# Mutating a Minibinder Against Phytoene Desaturase

The target is phytoene desaturase from Thalassospira; the sequence shown may be one domain of it.

Target sequence: MTASPSPFYGSSEDPFFACKELAAAKNANLYRAAMRLNAARQRFFLAAYASMRVIDDIVDDGFLEKSDAERDSLRDETFDIIDRWQDQIEAAKVMADNPWPDVGPLPAAVYEALTLTLGESDLSVDPWVKLADALRKDVAEDPLDEWDDFIAYCEGATAAPASIFVYLLSARFDDEIGYVSALTASPLYHARDMAIFCYVVHILRDLPVDVKGPDRLVTIPGEILLAADISIGEIRNAIGQQNFDALNQLGAFMLEKAWEHFETGQARSAELLAILDPEETDTLSRLFGVYIELAALMDAGYGAFLADRAEIIKDTAQKSLPDLPGATATGKTGQGHAASHDDAADPVKDSGDSGPNTQ

Starting minibinder, the first baseline: DDDDFDIDEETYLALAARLKQQFIDDAKAIREELGGEEMRDAFRPLRLFYSDLKSELDDLFRRSQGDDDDDDRRRRR

Every structure and every binding effect described here was computed, not measured in a laboratory.

## Methionine 39 to lysine

This mutant changed methionine 39 to lysine, and the modelled interface improved. Residue 39 sits on the binder's helix 2, facing the target's Glu176 in a strand. Met39 had only packed against that glutamate, whereas Lys39 kept the packing and added a salt bridge. A positive side chain probably suits this acidic spot better than a neutral one. The mutation was made alone, so the predicted gain is its own. Lys39 entered the baseline.

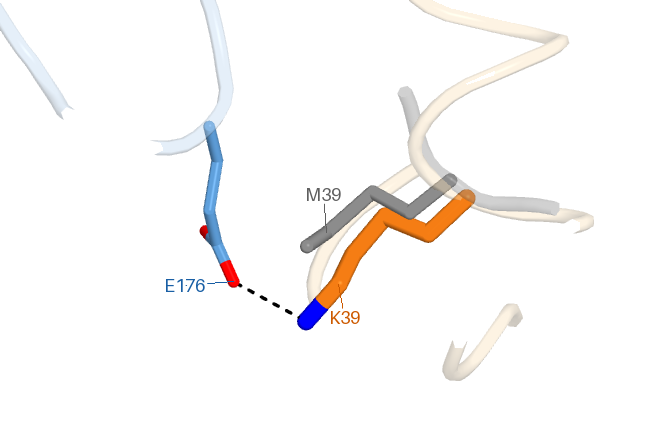
Methionine 39 to lysine, with the old side chain in gray, the new one in orange and the target's Glu176 in blue. These views use one predicted model apiece and draw its polar contacts as dashes; the description keeps to bonds found in a majority of the models.

## Glutamate 9 to arginine, lysine 20 to tryptophan, phenylalanine 43 to tyrosine

With these three mutations together, the modelled interface deteriorated badly. No reliable placement of the mutant was found, so only the baseline's contacts can be described. On helix 1, Glu9 hydrogen-bonded to the target's Tyr189 and paired with its Arg268, while Lys20 formed a salt bridge with Asp122. On helix 2, Phe43 packed against Glu176 and Ile177. Arg9 would have brought a positive charge toward Arg268, a likely source of repulsion, but the three effects cannot be separated. The baseline stayed as it was.

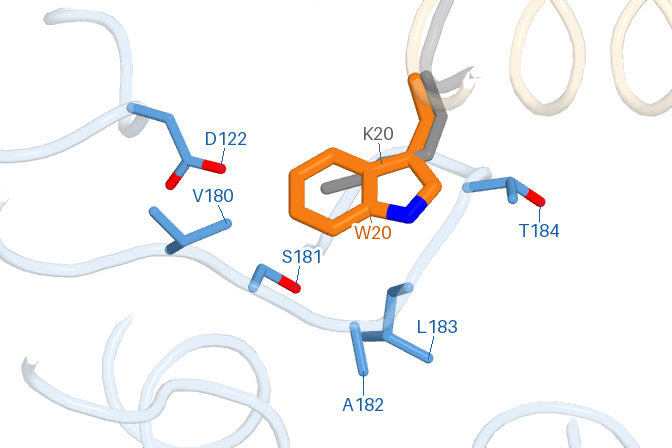
Lysine 20 to tryptophan, laid onto the earlier design's pose, near the target's Asp122, Val180, Ser181, Ala182, Leu183 and Thr184.

## Phenylalanine 23 to tyrosine

Changing phenylalanine 23 to tyrosine left the prediction about level with the baseline. This helix 1 residue had packed against Ile177 and Val180, two hydrophobic residues in the target's strands. Tyr23 turned instead to Asp122 in a loop, packing there and forming a hydrogen bond. One plausible reading is that the polar contact gained roughly paid for the hydrophobic contact lost. The mutation was not carried forward.

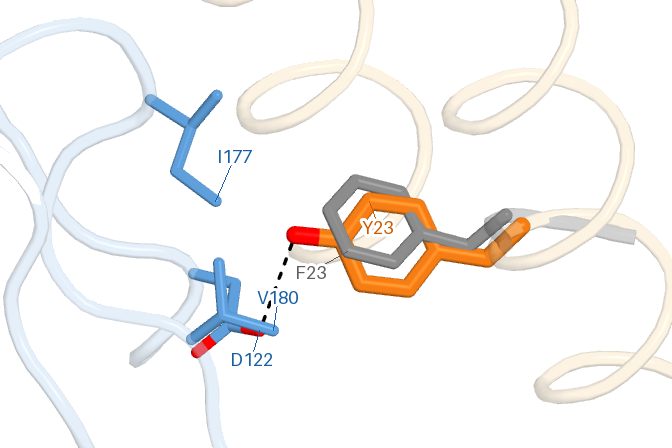
Phenylalanine 23 to tyrosine, with the target's Asp122, Ile177 and Val180.

## Arginine 62 to phenylalanine, glutamine 65 to glutamate, aspartate 69 to arginine

This triple mutant came out about even with the baseline. Arg62, on helix 2, had sat near the target's Lys130, which has the same charge; Phe62 packed instead on Leu188, Tyr189 and Arg192. Nearby, Gln65 had hydrogen-bonded to Arg268, and Glu65 formed salt bridges with Arg192 and Arg268. On helix 3, Asp69 had been close to the target's Asp148, and Arg69 paired with it. Each new contact looked sensible by charge or size, yet together they brought no predicted gain, and the contacts do not show why. The baseline was kept.

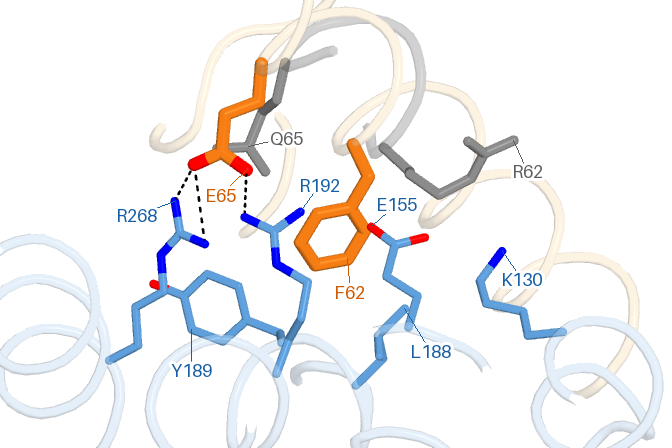
Arginine 62 to phenylalanine and glutamine 65 to glutamate, with the target's Lys130, Glu155, Leu188, Tyr189, Arg192 and Arg268.

## Arginine 62 to phenylalanine, aspartate 69 to arginine, arginine 73 to lysine

This mutant, too, was predicted to be roughly equal to the baseline. Phe62 again packed on the target's Leu188, Tyr189 and Arg192. This time Arg69 held no lasting contact with the target, and residue 73, also on helix 3, had none before or after. Lys20, though unmutated, lost its salt bridge with Asp122 and its packing on Thr184, which may have offset what Phe62 gained. Nothing was carried forward.

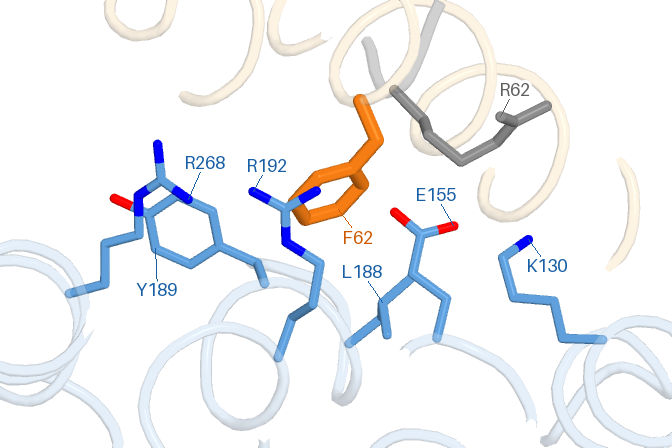
Arginine 62 to phenylalanine, with the target's Lys130, Glu155, Leu188, Tyr189, Arg192 and Arg268.

## Glutamate 9 to glycine, leucine 13 to valine, serine 51 to phenylalanine

Here the mutant fell far behind in the prediction, again without a dependable pose. In the baseline, Glu9 and Leu13 both lay against the target's Tyr189 from helix 1, and Glu9 also paired with Arg268. Ser51, on helix 2, packed on Asp122 and Ser124 in a loop. Glycine has no side chain with which to replace Glu9's contacts, which may account for part of the loss; how much came from the other two mutations is unknown. The baseline was unchanged.

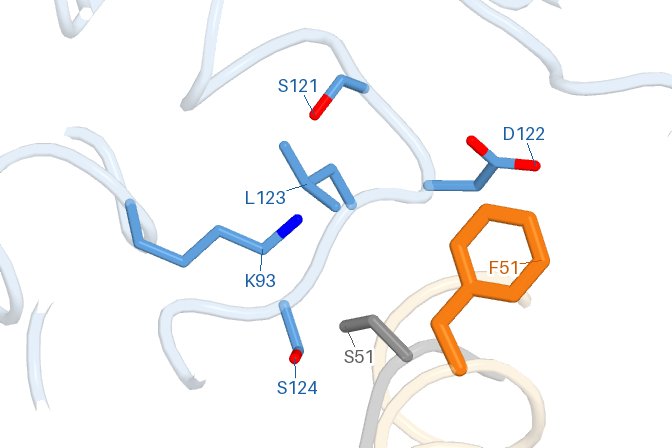
Serine 51 to phenylalanine, laid onto the earlier design's pose, near the target's Lys93, Ser121, Asp122, Leu123 and Ser124.

## Aspartate 58 to threonine

Replacing aspartate 58 with threonine made the modelled interface deteriorate, plainly though not drastically. Asp58 sat on helix 2, packed on the target's Ser186 and close to Asp126, whose charge it shares. Thr58 kept the packing and removed the like charge, so an improvement might have seemed likely. The contacts do not explain the result. Because the mutation stood alone, the predicted loss does belong to this position. Asp58 remained in the baseline.

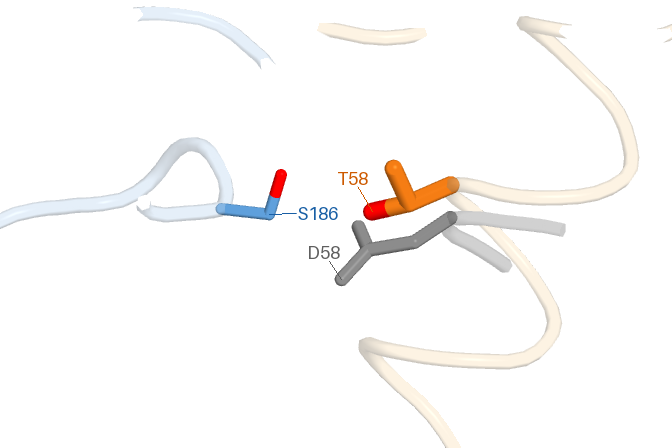
Aspartate 58 to threonine, with the target's Ser186.

## Tyrosine 12 to histidine, phenylalanine 43 to glutamate, arginine 47 to glutamate

The modelled interface deteriorated severely in this mutant, and its pose could not be trusted. Tyr12, on helix 1, had packed on the target's Ala185 and Tyr189 and hydrogen-bonded to the backbone of Ser186. On helix 2, Phe43 covered Glu176 and Ile177, while Arg47 packed on Glu120 and Ser121 and hydrogen-bonded to the backbone of Gly119 and Ile177. Two new glutamates beside the target's Glu120 and Glu176 would probably have repelled them. The mutations were tested only as a group, and the baseline stood.

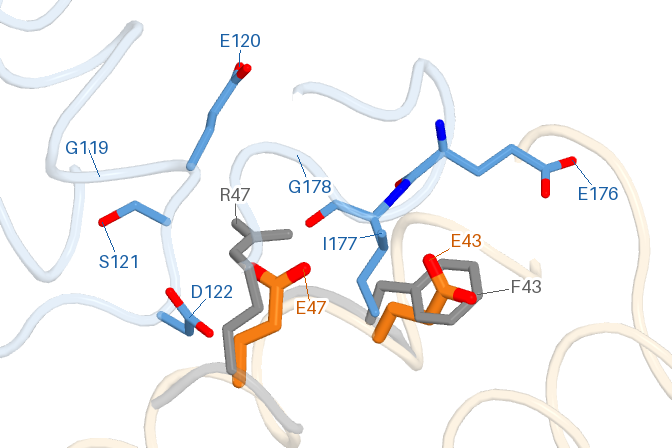
Arginine 47 to glutamate and phenylalanine 43 to glutamate, laid onto the earlier design's pose, near the target's Gly119, Glu120, Ser121, Asp122, Glu176, Ile177 and Gly178.

## Leucine 13 to methionine, alanine 16 to lysine, serine 51 to alanine

This combination came out far behind in the prediction, with no reliable pose to inspect. The baseline's Leu13 packed on the target's Tyr189, its Ala16 on Thr184, and its Ser51 on Asp122 and Ser124. Lysine is much larger than alanine, so crowding against Thr184 is one possible cause, though no single mutation was isolated. The baseline did not change.

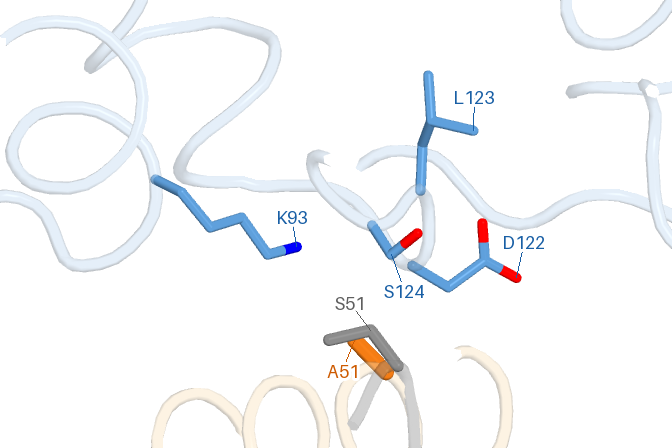
Serine 51 to alanine, laid onto the earlier design's pose, near the target's Lys93, Asp122, Leu123 and Ser124.

## Arginine 44 to lysine, serine 51 to glycine, aspartate 69 to arginine

With these three mutations the design came out ahead in the prediction. The gain is not obvious from the contacts. Lys44 kept the packing on the target's Met95 but lost Arg44's hydrogen bond to the backbone of Val94, and Gly51 made only faint contact with Asp122 and Ser124. Arg69 settled on no partner, but it did remove a negative charge from beside Asp148, which may have helped. That same change had been part of two mutants that came out level, so the credit stays with the group. All three mutations joined the baseline.

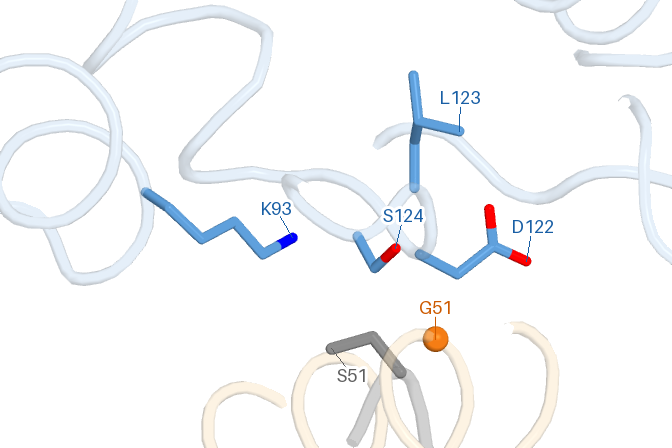
Serine 51 to glycine, with the target's Lys93, Asp122, Leu123 and Ser124.

## Tyrosine 50 to phenylalanine, arginine 62 to phenylalanine, arginine 73 to lysine

This mutant was predicted to be far worse than the new baseline, and its pose was unreliable. Tyr50, on helix 2, had packed on the target's Asp122. Arg62 now packed on Glu155, Leu188 and Arg192 and formed a salt bridge with Glu155, which phenylalanine could not preserve. Phe62 and Lys73 had earlier appeared together in a mutant that came out level, so suspicion falls on Phe50, but the baseline had changed in the meantime and the point is unproven. None of the three was kept.

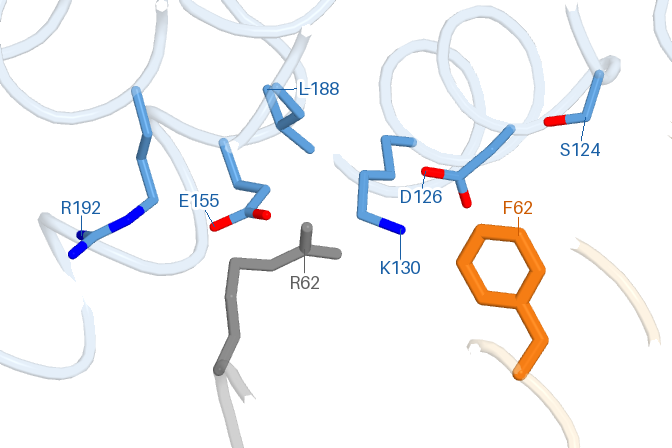
Arginine 62 to phenylalanine, laid onto the earlier design's pose, near the target's Ser124, Asp126, Lys130, Glu155, Leu188 and Arg192.

## Alanine 17 to histidine, lysine 39 to histidine, leucine 48 to valine

The modelled interface deteriorated sharply here, although this time the contacts could be compared. His17, on helix 1, packed more fully on the target's Thr184 than Ala17 had. On helix 2, His39 lost the salt bridge with Glu176 and made little contact with it, and Val48 still packed on Val94 but no longer on Lys93. Losing a dependable positive charge opposite Glu176 probably hurt, yet so large a drop seems more than these contacts explain. The baseline was retained.

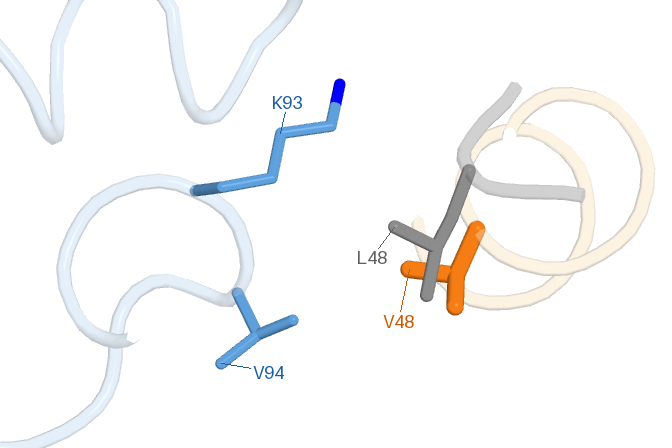
Leucine 48 to valine, with the target's Lys93 and Val94.

## Tyrosine 12 to phenylalanine, lysine 39 to glutamate, phenylalanine 61 to glutamine

This mutant fell far behind in the prediction and gave no trustworthy pose. Phe12 lacked the hydroxyl with which Tyr12 could hydrogen-bond to the backbone of the target's Ser186. Phe61, on helix 2, had packed on Tyr189 and Arg268, and glutamine replaced that aromatic ring with a polar chain. Glu39 would have set a negative charge against Glu176, probably the plainest mismatch, but the shares cannot be divided. The baseline held.

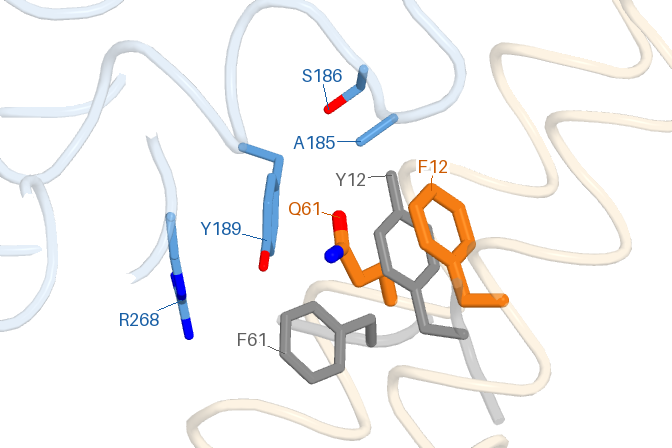
Tyrosine 12 to phenylalanine and phenylalanine 61 to glutamine, with the target's Ala185, Ser186, Tyr189 and Arg268.

## Glutamate 9 to aspartate, phenylalanine 43 to alanine, phenylalanine 61 to methionine

Once more the modelled interface deteriorated greatly, with no dependable pose. Asp9 kept Glu9's charge on a shorter side chain, facing the target's Tyr189 and Arg268. Met61 stayed hydrophobic but lost the ring that had packed on those same two residues. Ala43 was probably too small to replace Phe43's packing on Glu176 and Ile177. Which mutation mattered most is unknown, and the baseline was not altered.

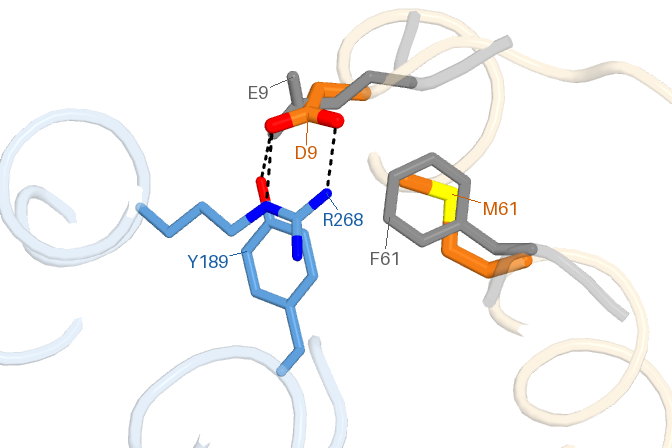
Glutamate 9 to aspartate and phenylalanine 61 to methionine, with the target's Tyr189 and Arg268.

## The overall best design

The best design by prediction carried Lys39, Lys44, Gly51 and Arg69, and it came out ahead of the starting minibinder.

Best design: DDDDFDIDEETYLALAARLKQQFIDDAKAIREELGGEEKRDAFKPLRLFYGDLKSELDDLFRRSQGDDRDDDRRRRR

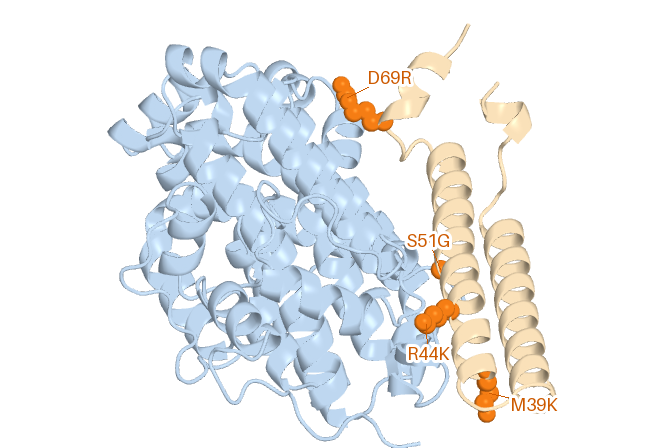
The whole final complex, with the target in pale blue, the binder in pale orange and the side chains that differ from the start as orange spheres.

## What this target wants from a binder

The clearest lesson is at position 39, where the predictions favor lysine opposite the target's Glu176. Histidine and glutamate there appeared only in mutants that fared far worse. Arg47, beside Glu120, fits the same pattern, so negative side chains are best avoided along this acidic edge.

At the other end, the predictions favor keeping Glu9, which reaches Tyr189 and Arg268. Arginine, glycine and even aspartate there all came with large losses, though always alongside other mutations. The aromatic residues Tyr12, Phe43 and Phe61 and the hydrophobic Leu13 deserve the same caution: every group that changed them did badly, but none was tested alone. Asp58 was tested alone and is favored over threonine, for reasons the contacts leave open.

Some positions look more forgiving. Position 23 accepted either phenylalanine or tyrosine. Phenylalanine at 62 was neutral in two groups but part of a poor third. Arginine at 69 was never linked to a predicted loss, and it avoids placing a negative charge near Asp148. At 51, glycine belonged to a successful group, while phenylalanine and alanine belonged to failing ones, so its preference remains unsettled.